Engineer: How does a small binder grip an exposed sheet where charged and polar side chains sit among aromatic and aliphatic ones? It has to cover greasy surface while replacing the water it strips from polar groups. The target is a cell wall-binding protein from an unclassified Clostridium, possibly a single domain of it.

Target: MAALAGTVMILALSQAAVSYAGTWIMDDGGRYRYENEDKSLAVGWLETDGTWYYFDEDGWMKTGWIQDQGRWYYLSASTGAWTVPPVNESTAIYLMKNALADAGLFQDEENLDIKIESVTKSTIVLTVGKIDRPESFRGFAQYRVDRKTRKAESVFGGNDLKL

Starting minibinder, 84 residues: MDYYVKKPGAPVEVRSIIEQGNYVAVTARMEVDLGFDVSDVTVFNEDDEEVDVENVLVLSEDNDDDTKMVTLTLKVYDPSAPDQ

The two are predicted to dock like this:
């Protein structure tokens, strides 16, 4: 009975497998691959039935955070589906890194780092900077992120962003 | 340049410093009594000179029965700060 999460995953994905395009495969360890019509394994990004998934170079479906070409993507732990997660303590730094990359900000900085300054029900405040010598954090910009609208208002030193 | 934050009572943790010319944002976290006023906070530069606090942003307050933890961004002007 490895059926709970695997069965839900298989049923969600194998609805697409009744389709023409390809077939989901689960190994004995509960890991997933996708076999195309030509018997090749999906590697990298795959869209099937309107949902995006990511497979490593051995064809295994990834879950959690992955980085591709400098950008972070969250793949549902339960389904592997790419999603844009809510802004919270565990996601804010990844989402800010994406926003900075999209804006072309601070991409030349060696040792770029992001510090959470505060978390409330409505906001998360982030300072973007670097560690300058041991135990010294030197900031470039500070953002107050509205958790509902995802707007990152520049508090100091930067331009407004959208997470 | 380093900046120091003082207030009556327990010490203050300076979390980050952002400089843009003579304007500086100092983010600090501190434990305070429930009667605390942000005007009790004083900022000094590394030459031990008091610098003018132009604005205070309260980022968060975590209240407990007798005290609270506050995180502030203190916007200061320091005419001795290095040029851009």
């Amino acid at each position: 009975m490895a059926a709970l999460a695997g069965t839900v995953m298989i049923l969600a994905l194998s609805q697409a497998a009744v389709s023409y395009a390809g077939t989901w495969i689960m190994d004995d360890g509960g890991r997933y691959r996708y076999e195309n019509e030509d018997k090749s394994l999906a590697v990298g990004w795959l869209e099937t039935d309107g949902t995006w998934y990511y497979f490593d170079e051995d064809g295994w479906m990834k879950t959690g955070w992955i980085q591709d070409q400098g950008r972070w993507y969250y793949l549902s732990a339960s389904t592997g589906a790419w999603t844009v997660p809510p802004v919270n303590e565990s996601t804010a730094i990844y989402l800010m890194k994406n926003a900075l990359a999209d804006a072309g900000l601070f991409q030349d900085e060696e040792n770029l780092d992001i510090k959470i300054e505060s978390v409330t029900k409505s906001t998360i405040v982030l300072t973007v900077g670097k560690i300058d010598r041991p135990e010294s954090f030197r900031g470039f910009a500070q953002y107050r992120v509205d958790r509902k609208t995802r707007k990152a208002e520049s508090v100091f030193g930067g331009n407004d962003l959208k997470l | 340049m380093d900046y120091y934050v003082k207030k009556p009572g327990a010490p203050v943790e300076v979390r980050s410093i952002i400089e843009q010319g003579n304007y500086v944002a100092v983010t600090a976290r501190m434990e305070v009594d429930l009667g605390f006023d942000v005007s009790d906070v004083t900022v000094f530069n590394e030459d031990d000179e008091e610098v003018d606090v132009e604005n205070v942003l309260v980022l968060s307050e975590d209240n407990d029965d007798d005290t609270k933890m506050v995180t502030l961004t203190l916007k200061v002007y320091d005419p001795s700060a290095p040029d851009q």

Analyst: Every structure and binding outcome discussed here is a computational prediction, with no measurement behind it.

Engineer: Binder T27, on strand 3, rests against target E117 and hydrogen-bonds to target Q142. What does the mutation T27V do?

Analyst: The modelled interface deteriorates sharply relative to the start. Valine still meets E117 but loses the Q142 bond. Elsewhere, binder S16 and Q20 gain hydrogen bonds, while binder R15 loses its bond to the backbone of target I116. Since valine nearly matches threonine in shape, the missing hydroxyl is the likely cause.

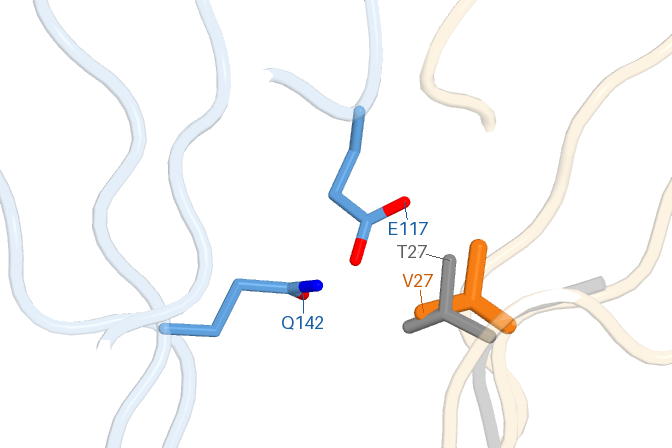
T27V beside target E117 and Q142, with the old side chain gray, the new one orange and target residues blue. In every panel, a dashed line is a polar contact in that particular model; only those that persist from model to model count as bonds in the text.

Engineer: Binder I18, on strand 2, nestles among target T127, G139, F140, A141, Q142 and F156. How does I18N fare?

Analyst: It underperforms badly in silico, with no reliable placement on the target. A small polar amide probably cannot replace isoleucine's hydrocarbon in this largely nonpolar patch.

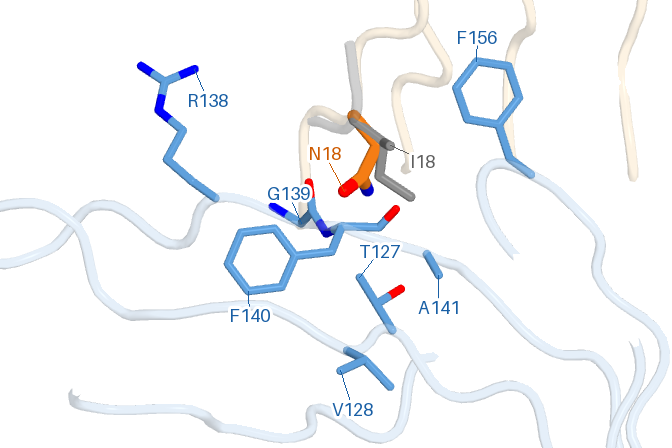
I18N laid onto the earlier pose, near target T127, G139, F140, A141 and F156.

Engineer: On the same strand, binder R15 forms a salt bridge with target E117 and hydrogen-bonds to the backbone of target I116. Its own backbone bonds to target K115, whose like charge lies close. What about R15V?

Analyst: The calculation strongly disfavors it and settles on no dependable binding mode. Removing the salt bridge and arginine's long reach presumably outweighs any relief from charge repulsion.

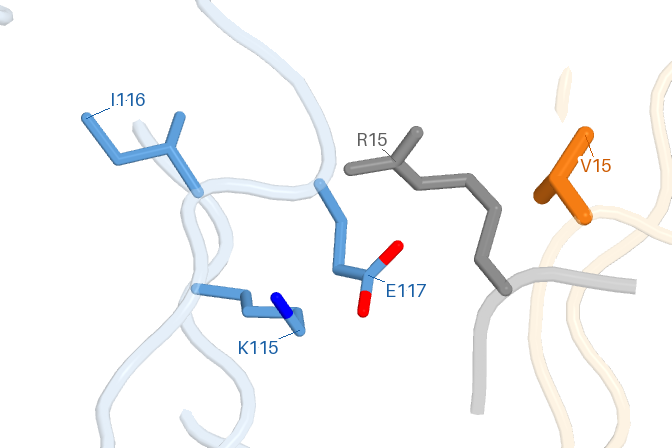
R15V with target K115, I116 and E117.

Engineer: Back at binder T27, the partner of target E117 and Q142, what happens with T27R?

Analyst: It is expected to hurt greatly, and the docking becomes uncertain. Arginine could in principle pair with E117, but it may be too large for a spot where threonine bonds to Q142 at short range.

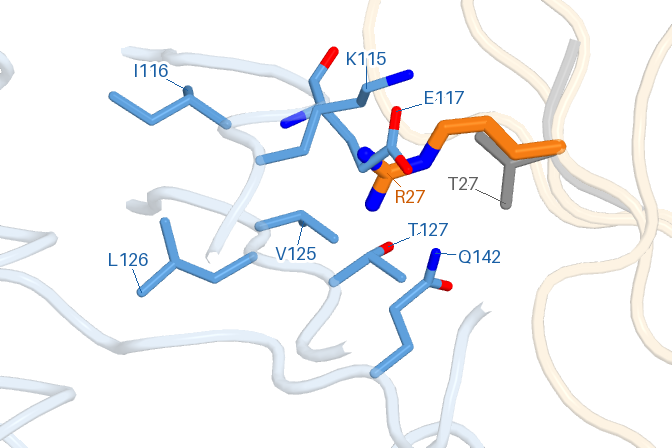
T27R laid onto the earlier pose, near target E117, V125, T127 and Q142.

Engineer: Binder P11 sits in a loop without lasting target contact. What does P11D do?

Analyst: This variant outperforms the start in silico and becomes the running best. D11 makes no lasting contact either, so the contacts do not explain the gain.

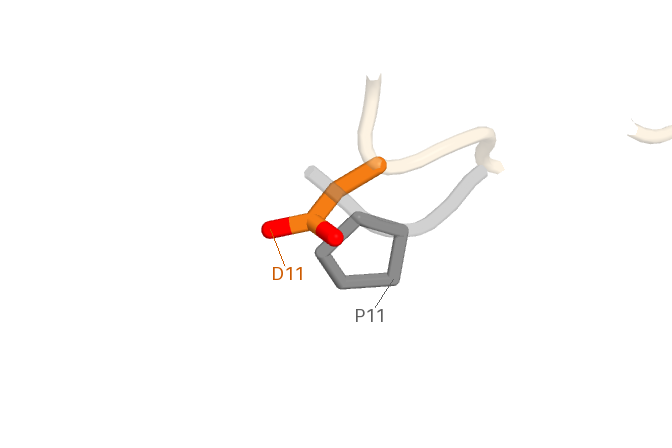
P11D, with no target residue near enough to draw.

Engineer: With P11D carried forward, consider T73L. Binder T73, on strand 6, hydrogen-bonds to target Q142.

Analyst: The modelled interface deteriorates severely, leaving no trustworthy pose. Leucine adds bulk and removes a hydroxyl, which suggests that Q142 suits a small polar partner here too.

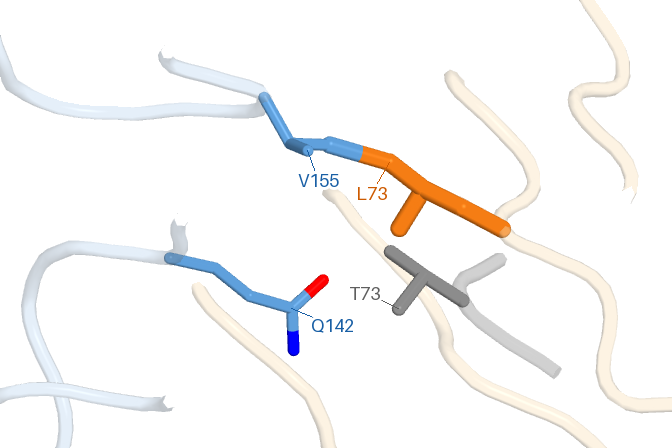
T73L with target Q142 and V155.

Engineer: Binder L59, on strand 5, leans against target V125. How does L59E compare?

Analyst: The modelled interface improves, and the running best now carries P11D+L59E. Glutamate keeps the V125 contact while adding a hydrogen bond to target T123 and a salt bridge to target R144. Binder L57 also reaches V125, and binder T71 meets target E117 and S118, although binder K75 loses its bond to the backbone of target V155. Glutamate's methylenes probably preserve the packing while its carboxylate serves the polar neighbors.

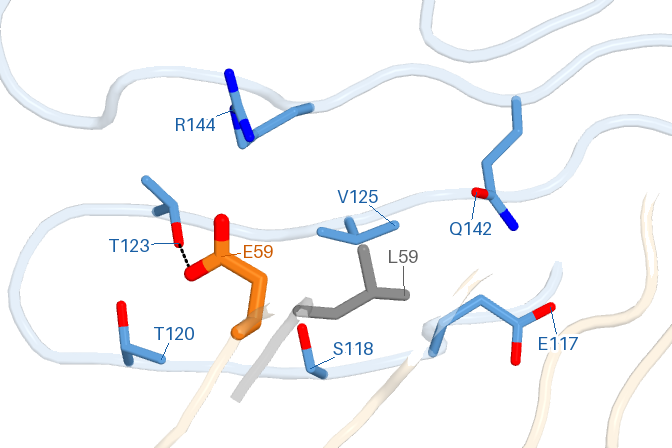
L59E with target T123, V125 and R144 among the surrounding residues.

Engineer: Binder loop residue D2 pairs with target R138 in the starting model, but has no persistent partner in the running best. What about D2H?

Analyst: The prediction is essentially unchanged, so D2 stays. Histidine finds no regular partner either, consistent with a position now outside the interface.

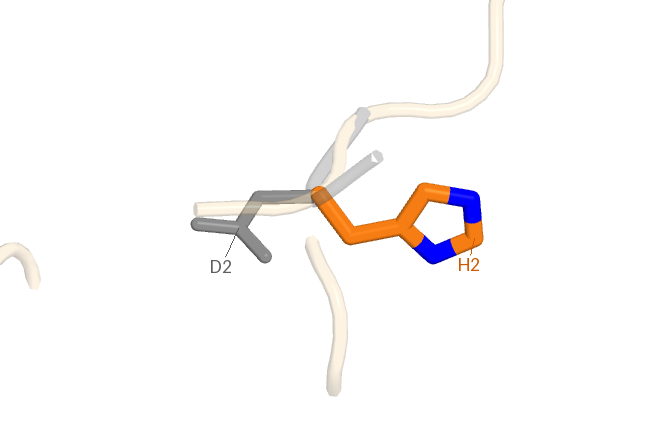
D2H, with no target residue within drawing range.

Engineer: Binder E61, on strand 5, only grazes target V119 and T120. What does E61L do?

Analyst: It is heavily disfavored by the calculation, and the binder has no convincing placement. Such faint contacts do not explain so large a loss. An exposed leucine or the lost negative charge might matter, but that is conjecture.

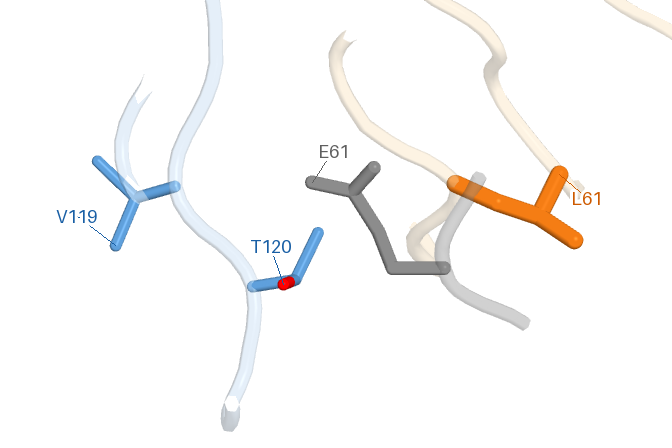
E61L laid onto the earlier pose, beside target V119 and T120.

Engineer: Binder R15 still engages target K115, I116 and E117. How does R15K fare?

Analyst: It underperforms the running best in silico, though the drop is milder than for valine. Lysine keeps the backbone bond to K115 and touches E117, but the salt bridge and the I116 bond disappear, and some contacts shift elsewhere. Positive charge alone seems insufficient: arginine's broad guanidinium group can donate hydrogen bonds in several directions at once.

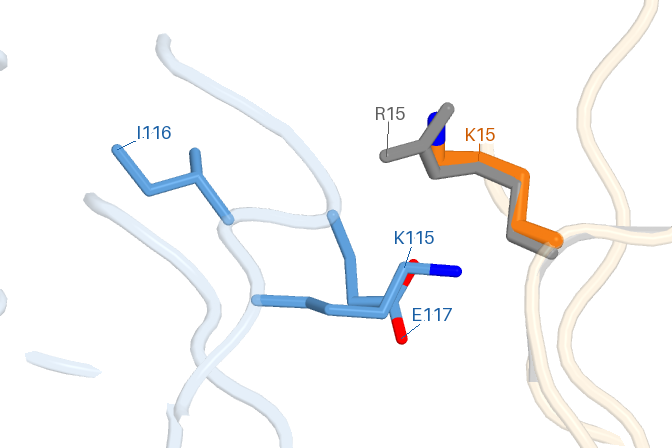
R15K with target K115, I116 and E117.

Engineer: Binder E59 contacts target T123, V125 and R144. What follows from E59K?

Analyst: The charge reversal is expected to hurt a great deal. The binder adopts a different pose, with K59 bonding to the backbone of target W45 and lying against target W52. Repulsion from R144 plausibly disfavors the original site, which fits the order of glutamate ahead of leucine and lysine far behind.

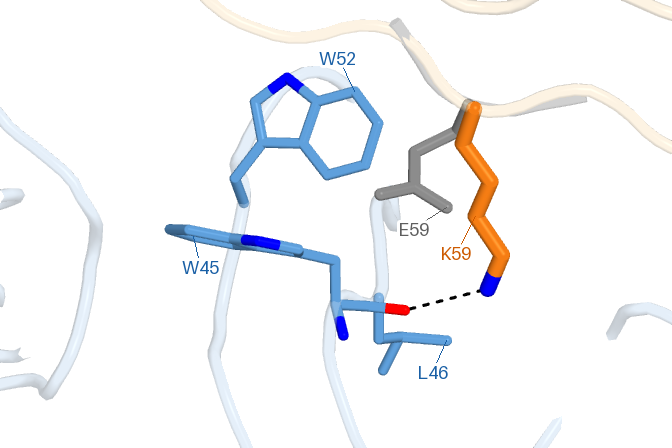
E59K near target W45, L46 and W52, with the old binder laid onto the new pose.

Engineer: Binder V58, also on strand 5, has no consistent contact with the target. What about V58I?

Analyst: The calculation rates it about level with the running best, and V58 stays. Isoleucine makes no consistent contact either. Side chains alternate faces along a strand, so this one probably points away from the target.

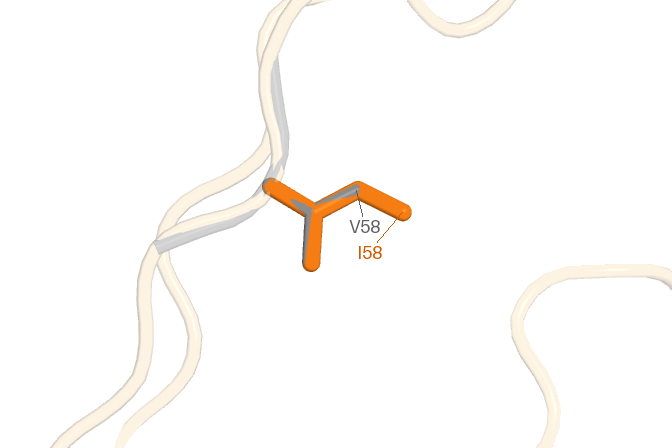
V58I, with no target residue close enough to show.

Engineer: What does T27L do, given that binder T27 touches target E117 and bonds to target Q142?

Analyst: It underperforms by a wide margin in silico and yields no reliable pose. Valine, arginine and leucine differ in size and charge, yet all lack threonine's hydroxyl, so losing that short link to Q142 is the simplest shared explanation.

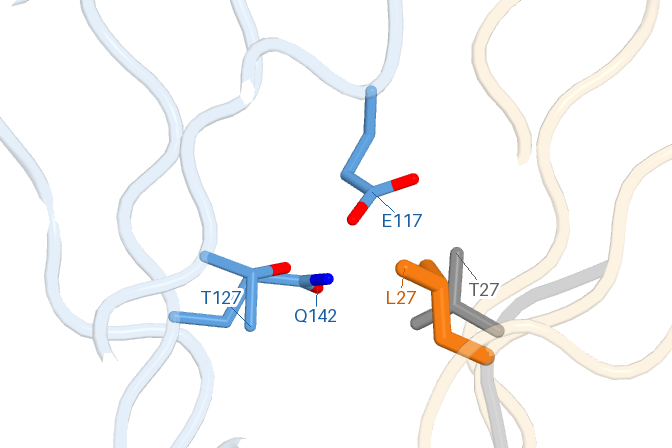
T27L with target E117, T127 and Q142.

Engineer: Binder S16, on strand 2, hydrogen-bonds to target E117 and sits against target T127 and F137. How does S16T compare?

Analyst: The modelled interface holds roughly steady, so S16 is retained. Threonine preserves those contacts and adds packing against E117, while binder R15 loses both its backbone bond to target K115 and the close approach of their like charges. The conserved hydroxyl probably accounts for the tolerance.

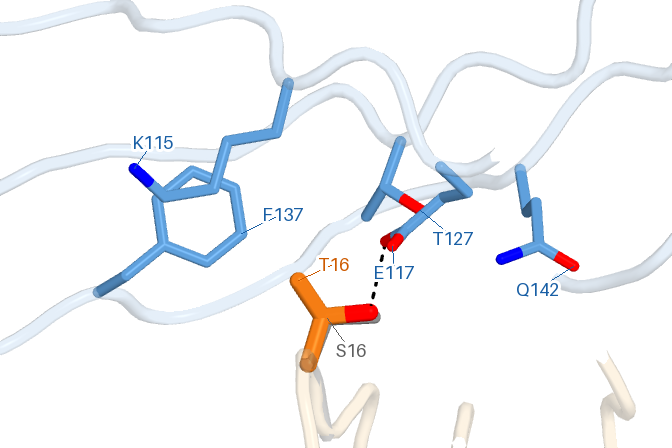
S16T with target K115, E117, T127, F137 and Q142.

Engineer: Binder D2 remains without a persistent target partner. What does D2E do?

Analyst: It is expected neither to help nor to hurt, and is not kept. E2 also lacks a steady contact. Elsewhere, binder E19 gains a backbone bond to target G139 and binder E59 gains packing, while binder I18 and T73 each lose some, with no apparent net effect.

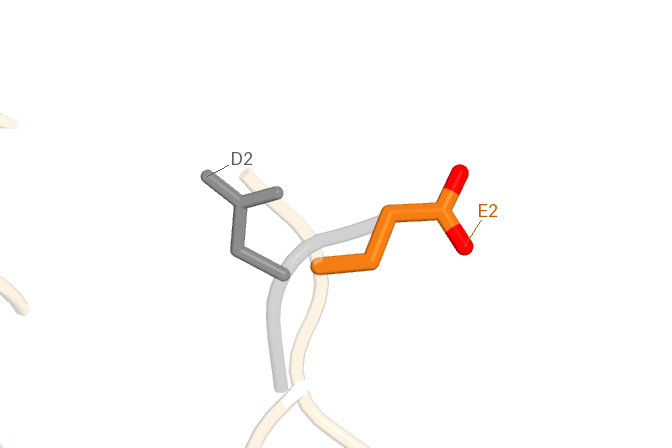
D2E, with no target residue near enough to appear.

Engineer: Which design comes out best overall?

Analyst: The one carrying P11D+L59E. It far outperforms the start in silico, and its interface is predicted with confidence.

Final design: MDYYVKKPGADVEVRSIIEQGNYVAVTARMEVDLGFDVSDVTVFNEDDEEVDVENVLVESEDNDDDTKMVTLTLKVYDPSAPDQ

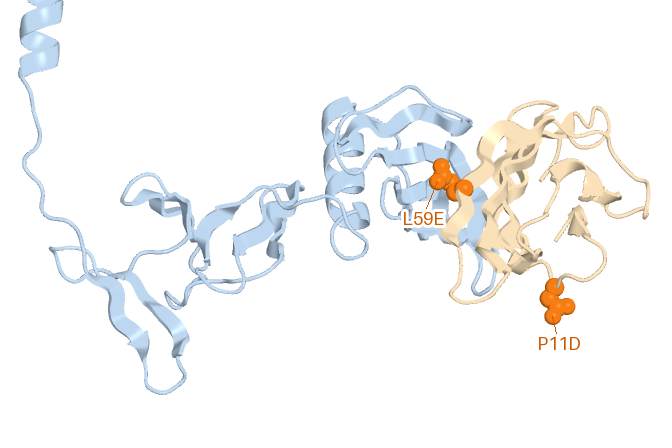
The final complex, with the target pale blue, the binder pale orange and the side chains of P11D+L59E as orange spheres.

Engineer: So what does this target want from a binder?

Analyst: The predictions favor a hydrophobic anchor with closely matched polar partners around it. Binder I18 supplies the anchor among target T127, F140 and F156, and neighboring binder I17 pairs backbone to backbone with target G139. Binder Q20, Y23, A25 and K75 cover target F156, and binder L57 lies against target V125, R144 and V155, though no variant tests these supporting positions.

Target E117 is best served by arginine at binder position 15, with serine or threonine at 16. Target Q142 favors threonines at binder positions 27 and 73, and target T123 and R144 favor glutamate at binder position 59. The calculation also prefers binder D11 and E61, for reasons the contacts leave open, and is indifferent to the mutations tried at binder positions 2 and 58.

The predictions argue against making the anchor polar, replacing the arginine even with lysine, trading the threonine hydroxyls for hydrocarbon or bulk, and placing a positive charge opposite target R144.